# Designing a nanobody against a staphylococcal PRD domain-containing protein

An asparagine in a loop is the landmark of this site on a PRD domain-containing protein from Staphylococcus. The helices beside it offer aromatic rings, leucines and arginines. All structures and binding outcomes described here are computed, not measured.

Target, possibly one domain of the protein: MDYTRLIIISTLPKDEIGFIAMHIVNASLDENIANIYEITKIIKSMLDIVRYHFNLAINEDELNYSRFMTHLKFFSQRLISHQSLNEVTDESLLEALKQKHAKSDACVDKIADFLLKHYHHQLSNDERVYLILHIARLLK

Starting nanobody: QVQLVESGGGLVQPGRSLRLSCAASGYDEDFFHFAWYRQAPGKQRELVASISFLGSTKYADSVKGRFTISRDNGKNTVYLQMNSLKPEDTAVYYCNVEGQLYWGQGTQVTVSS

Modelled complex:
Amino acid sequence: MDYTRLIIISTLPKDEIGFIAMHIVNASLDENIANIYEITKIIKSMLDIVRYHFNLAINEDELNYSRFMTHLKFFSQRLISHQSLNEVTDESLLEALKQKHAKSDACVDKIADFLLKHYHHQLSNDERVYLILHIARLLK
Amino acid sequence: QVQLVESGGGLVQPGRSLRLSCAASGYDEDFFHFAWYRQAPGKQRELVASISFLGSTKYADSVKGRFTISRDNGKNTVYLQMNSLKPEDTAVYYCNVEGQLYWGQGTQVTVSS
């Protein structure tokens, strides 16, 4: 653990933003402090969209919360690094998943609007599939 | 932390086959998007094949019909079956997850001319 990592951990707020930032620091990293805070803000925003959409009370200690945050971290890292998945999901597969997971897809529409408006990022088919499935897993 | 370990590389004659494996660890997750890339000496790293969690695949034109990517979601493992190998396939092959975020150390594949 490098010295920068120790400083970041010691200065984190105790609230959910602090918990998310600590999860990012512990899971990696060569990320600089500014990127950690930007990733944290993106994760928090997407998580709030999900909570509000489903009226959820999510326990930070639950495995499903930790798994969901890990995938939001991967997503947010790709977004700020301008990296993308190699697109493999065709439109017919995406449409089938949207129908099977209509409630999750409706939430992903709100996430898509947020990302487009605030980050000028348009979700790809693969990104939408991943968000739909991870939200569906969270709801179980 | 995510770790990737490639195996299965080696020296083979043209026309023969190899099977590469990549085991991912560090998270209790089965929703990884996997890819294989390769880099020949003096060339840029290029996509060879990718596979989504649901099994959808994409291939570079140079390997279509010869290479097959597959995955075992229960083991977080991706495979690359390489048939009809050519000298042009000689490269270091890298496993990748989550759209270039995490990379393995690479495994050398050499096809003798």

Numbering runs sequentially along each chain, without an antibody scheme. The landmark, target Asn86, initially meets binder His33, Tyr37, Leu47 and Ser50. Each trial is compared with the working design, at first the starting nanobody.

## Trial 1

S56G, E98D and G99N are predicted to weaken binding greatly and are dropped. Binder Glu98 in CDR3 lies against target Phe74 and pairs with its Arg78. Aspartate keeps the charge with less reach, but the variant has no reliable pose, so the cause is unclear.

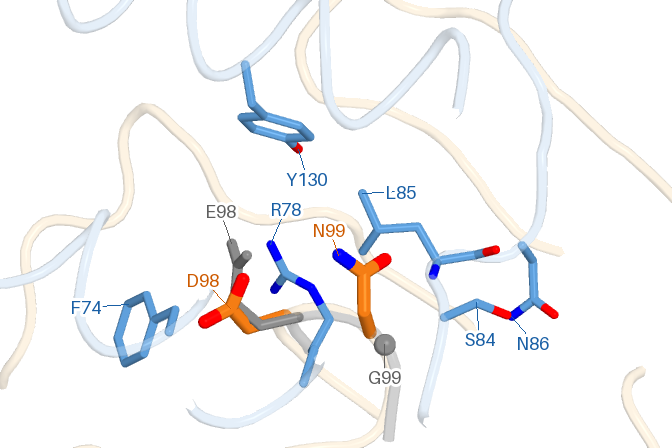
E98D and G99N overlaid on the earlier pose near target Phe74, Arg78 and Asn86, with old side chains gray, new ones orange and target residues blue. Throughout, dashed lines are the polar contacts of just the one model drawn; some don't hold up in repeat predictions, and the text doesn't count them.

## Trial 2

With F32L, S52Y and S56K, the design ranks far lower. Binder Phe32 gives up the ring that meets target Phe74, while two CDR2 serines beside target Val88 become bulky. Lost packing or crowding could be responsible, though no dependable model shows either.

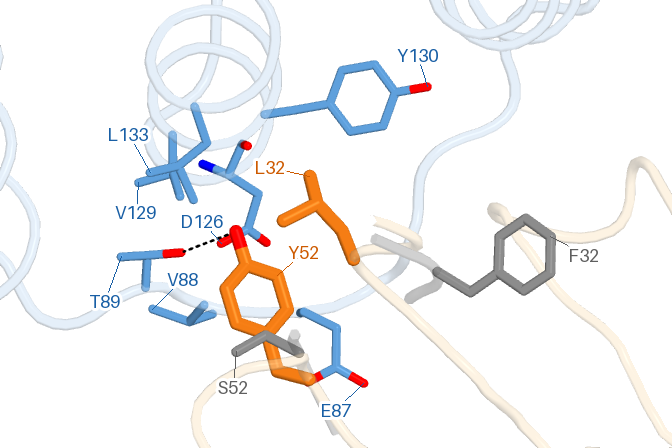
S52Y and F32L near target Val88, Val129 and Tyr130.

## Trial 3

S56K and G99S sharply reduce predicted binding. A long, charged lysine may suit hydrophobic target Val88 less well than binder Ser56 does. Binder Gly99, which only grazes the target loop, also gains a side chain, and the uncertain pose cannot separate these effects.

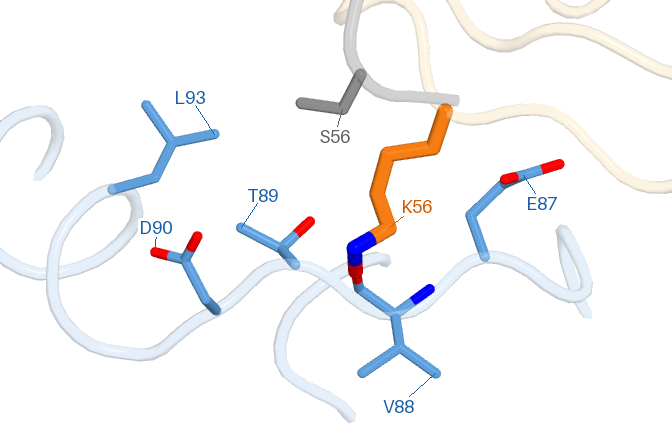
S56K beside target Glu87, Val88 and Thr89.

## Trial 4

F32I, E98H and G99S come out far behind in the prediction, with no settled pose. Binder Phe32 and Glu98 both rest on target Phe74 beforehand, and histidine lacks the negative charge that pairs with target Arg78. These losses may compound.

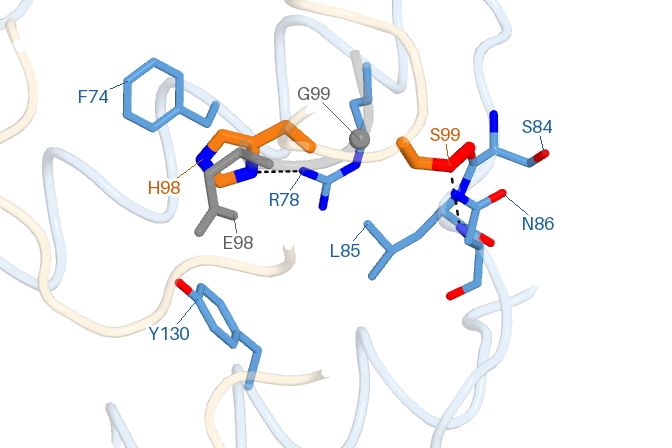
E98H and G99S near target Phe74, Arg78 and Leu85.

## Trial 5

After E29V, F31M, H33Q and L101F, the modelled interface deteriorates severely. Valine cannot reproduce binder Glu29's hydrogen bond to target His71 or salt bridge to target Arg137. That is a plausible cost, but every edited residue has target contacts beforehand, and the new ones are unresolved.

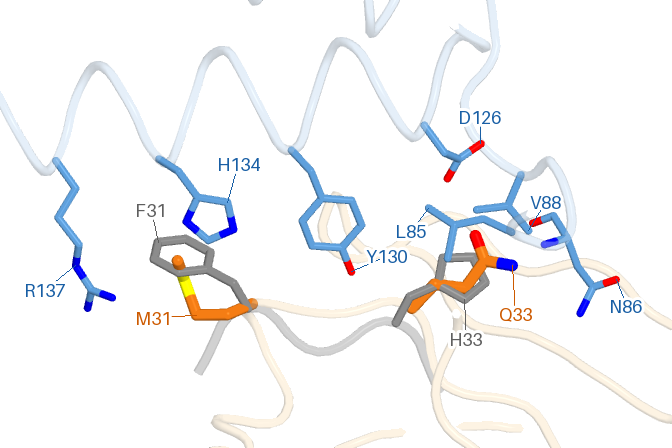
F31M and H33Q overlaid on the earlier pose near target Asn86, His134 and Arg137.

## Trial 6

S50T, E98K and G99R rank far lower. CDR3 trades its salt bridge with target Arg78 for two positive charges, which suggests repulsion, although the pose is unreliable. Threonine also adds a branch where binder Ser50 meets target Asn86.

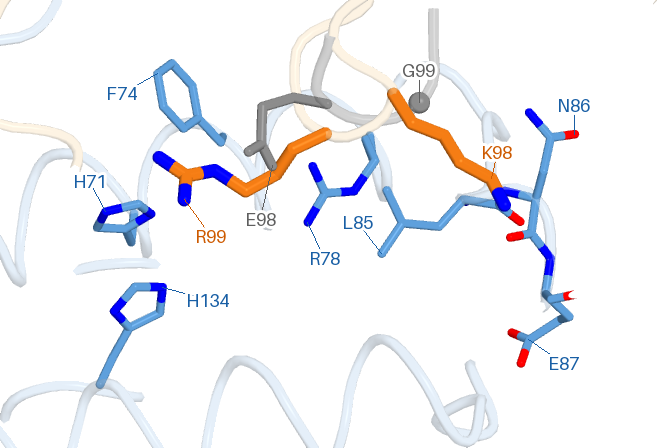
E98K and G99R overlaid on the earlier pose near target Phe74, Arg78 and Asn86.

## Trial 7

E98D and G99N greatly reduce predicted binding, so the loss in trial 1 does not require S56G. In this background, shortening the acid facing target Arg78 while replacing its flexible glycine neighbour leaves no trustworthy pose. Neither edit can be blamed separately.

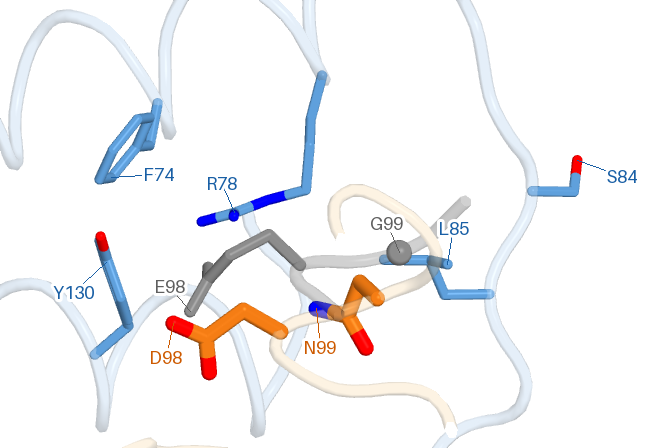
G99N and E98D beside target Phe74, Arg78 and Ser84.

## Trial 8

E29H with S56R is predicted to weaken binding substantially. The binder loses an acid paired with target Arg137 and gains a large cation beside target Val88. Both could be unfavorable, but the complex is too uncertain to tell.

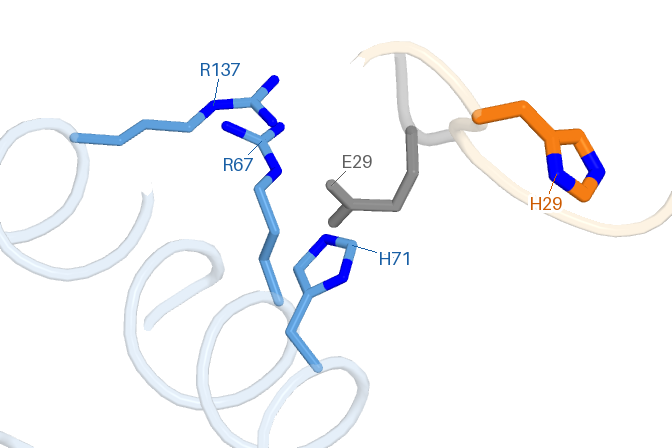
E29H with target Arg67, His71 and Arg137.

## Trial 9

D30L and L54Y fall far behind in the prediction. Leucine cannot keep binder Asp30's salt bridge to target Arg137. Tyrosine may be too large or polar where binder Leu54 nestles against target Leu97 and Leu133, though no firm pose confirms this.

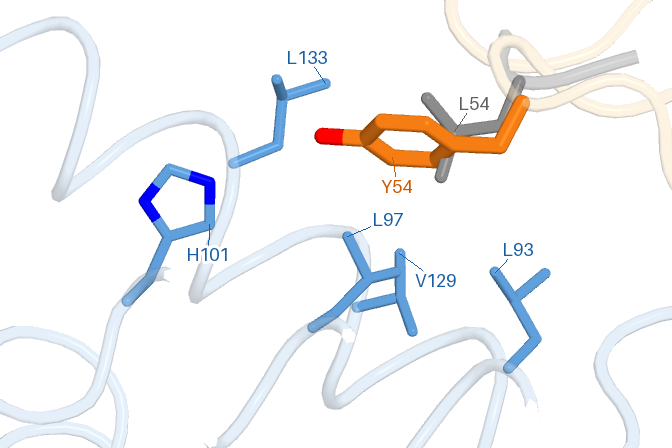
L54Y among target Leu93, Leu97, Val129 and Leu133.

## Trial 10

With E29S and S50L, predicted binding is reduced, though less drastically. Binder Glu29's charge pairing with target Arg137 is removed, and a larger, nonpolar leucine replaces the serine against target Asn86. A poorer polar match is possible, but the binder's placement is uncertain.

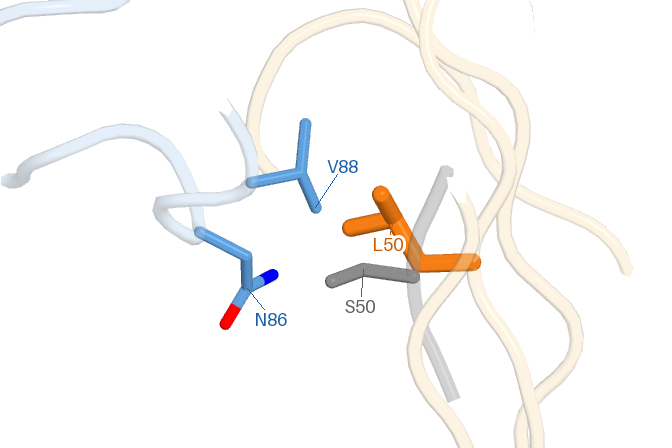
S50L beside target Asn86 and Val88.

## Trial 11

D30E and S56I rank lower. The acid facing target Arg137 keeps its charge, and isoleucine seems a reasonable partner for target Val88. The old contacts do not explain the decline, and the new ones cannot be assigned.

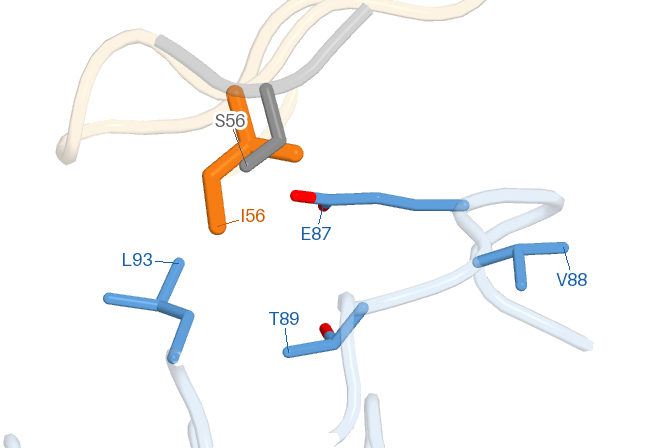
S56I near target Val88, Thr89 and Leu93.

## Trial 12

Under Y27I, D28E, H33L and G99A, the modelled interface deteriorates sharply. Binder Tyr27 loses its ring against target Thr70 and Phe74, the acid facing target Arg67 lengthens, and a nonpolar residue replaces binder His33, which hydrogen-bonds to target Asn86's backbone. Without a reliable pose, any could matter. The working design is still the starting nanobody.

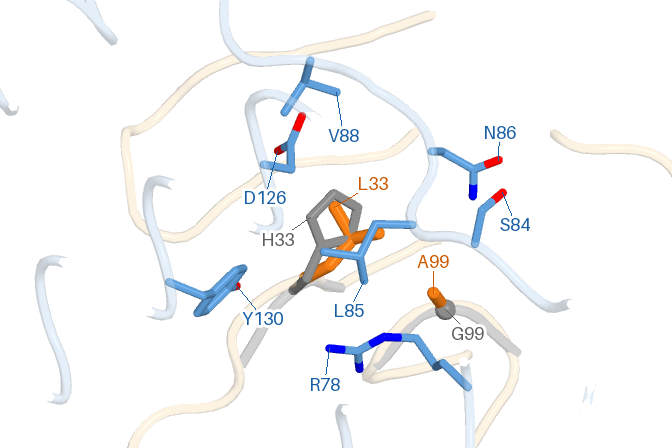
H33L and G99A overlaid on the earlier pose near target Arg78, Leu85 and Asn86.

## Trial 13

F31E, A35I, E98I and G99W strongly reduce predicted binding. The binder gives up a ring against target His134 and Arg137 and an acid against target Arg78. Two small binder residues that skim the target loop become bulky, so crowding is conceivable, although the pose is unresolved.

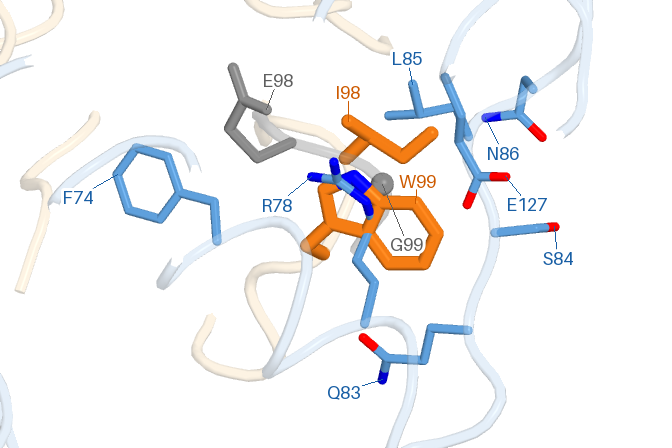
G99W and E98I overlaid on the earlier pose near target Phe74, Arg78 and Leu85.

## Trial 14

H33Q, F53I, S56G and E98D are predicted to strengthen binding, and all enter the working design. Binder Gln33 keeps histidine's packing and its bond to target Asn86's backbone, and adds a hydrogen bond to that residue's side chain, a natural pairing of amides. Binder Asp98 holds target Arg78 through a backbone hydrogen bond in place of the salt bridge. Binder Ile53 and Gly56 only brush the target.

Elsewhere, binder Phe32 gains packing against target Leu85, Val129 and Tyr130, binder Phe31 leaves target His134 and Arg137, and binder Tyr37 loses its bond to target Asn86. This rearrangement may underlie the gain, but no edit is isolated.

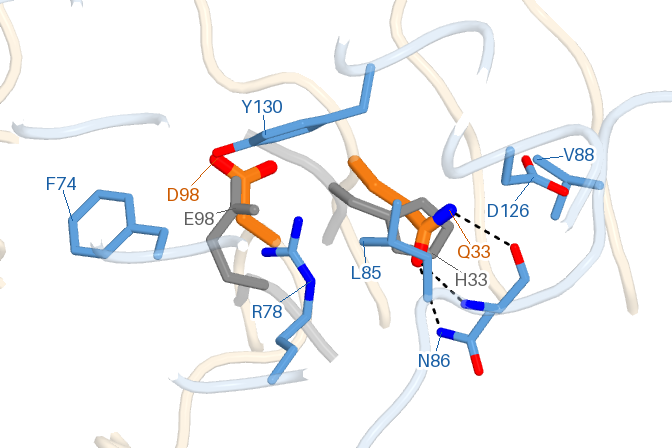
H33Q and E98D with target Arg78, Leu85, Asn86 and Tyr130.

## Trial 15

E29Q, S50H, L54V and D98L rank far below the new working design and are discarded. Acids near target Arg137 and Arg78 disappear, histidine adds bulk beside target Asn86, and valine shortens binder Leu54's reach toward target Leu93, Leu97 and Val129. Each is a possible cause, with no dependable pose to decide.

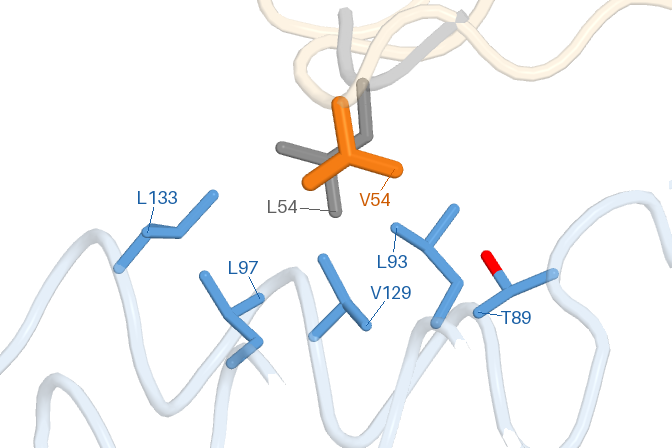
L54V facing target Leu93, Leu97 and Val129.

## Trial 16

With F31M, G99N and Q100T, the modelled interface improves, and all are carried forward. Where glycine scarcely reaches the target, binder Asn99 hydrogen-bonds to target Asn86 and the backbone of target Ser84. Binder Thr100 preserves contact with target Phe74, while binder position 31 has no lasting contact before or after. Binder Asp28 shifts from target Arg67 toward target His71 and Arg137, and binder Gln33 loses its added bond.

The new loop bonds are a likely, though unisolated, source of the gain. The binder's Asp98 and Asn99 are the pair disfavored in trial 7, so the surrounding sequence evidently matters.

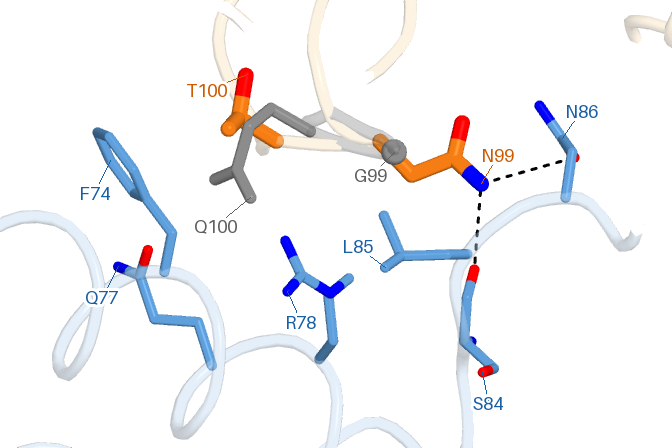
G99N and Q100T near target Phe74, Ser84 and Asn86.

## Trial 17

D28F, F32L, S52G and L101I leave predicted binding essentially unchanged and are not kept. Binder Phe28 loses aspartate's contacts with target His71 and Arg137. Binder Leu32 retains target Tyr130 and Leu133 and gains His134, but releases Leu85, Asp126 and Val129. Binder positions 52 and 101 stay peripheral. New contacts, including binder Asp30's backbone bond to target Arg137, may offset the losses.

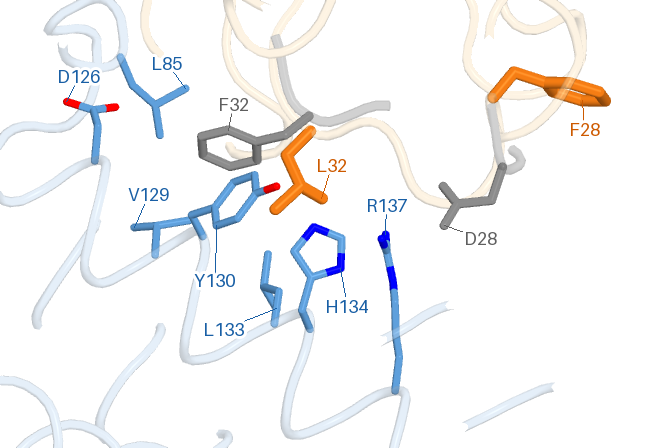
F32L and D28F with target Tyr130, Leu133, His134 and Arg137.

## Trial 18

F32Y and L101N come out ahead in the prediction and join the working design. Binder Tyr32 keeps phenylalanine's packing against target Leu85, Asp126, Val129, Tyr130 and Leu133, and adds hydrogen bonds to target Thr89 and Asp126. A hydroxyl-tipped ring suits this hydrophobic patch with polar neighbours. Binder Asn101 has no steady contact, and the leucine it replaces has little, so F32Y is the likelier contributor, though untested alone. Binder Asp28 returns to target Arg67, and binder Glu29 and Gln33 regain bonds to target His71 and Asn86, respectively.

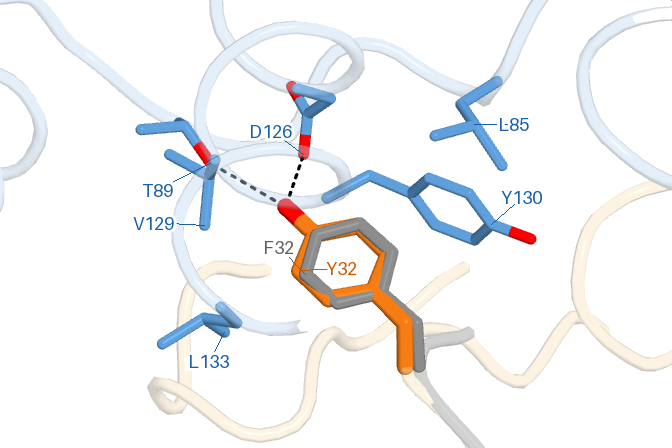
F32Y among target Leu85, Thr89, Asp126 and Tyr130.

## The resulting design

The design from trial 18 is the best overall and ranks far above the start in the prediction. It carries F31M, F32Y, H33Q, F53I, S56G, E98D, G99N, Q100T and L101N.

Final nanobody: QVQLVESGGGLVQPGRSLRLSCAASGYDEDMYQFAWYRQAPGKQRELVASISILGGTKYADSVKGRFTISRDNGKNTVYLQMNSLKPEDTAVYYCNVDNTNYWGQGTQVTVSS

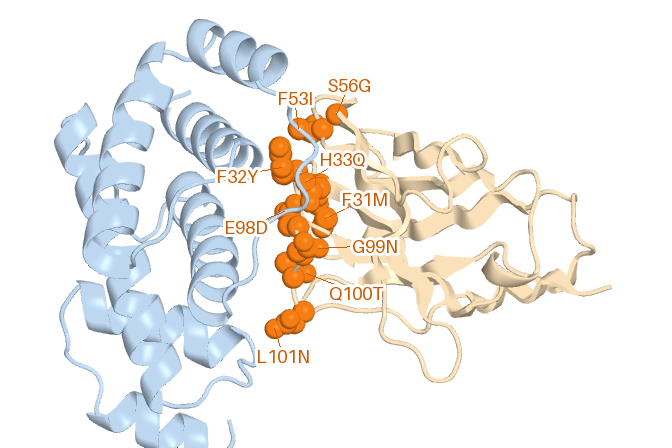
The final complex, with the target pale blue, the binder pale orange and side chains that differ from the start as orange spheres.

## What this target wants

The predictions favor hydrogen-bonding side chains around target Asn86, supplied by binder Gln33, Tyr37, Ser50 and Asn99. On the hydrophobic surface they favor tyrosine at binder position 32, reaching target Thr89 and Asp126, and leucine at position 54 against target Leu93, Leu97 and Val129. Acids in CDR1 complement target Arg67 and Arg137, although binder Asp28 appears replaceable in one combination. In CDR3, binder Asp98 engages target Arg78, while binder Thr100 and Tyr102 cover target Phe74.

The predictions disfavor variants that replace binder Glu29, Asp30 or Leu54, enlarge Ser50, put a positive charge at position 56 or remove the acid at position 98. These cautions all come from combined edits, and context can reverse a verdict: every edit of trial 1 appears in the best design.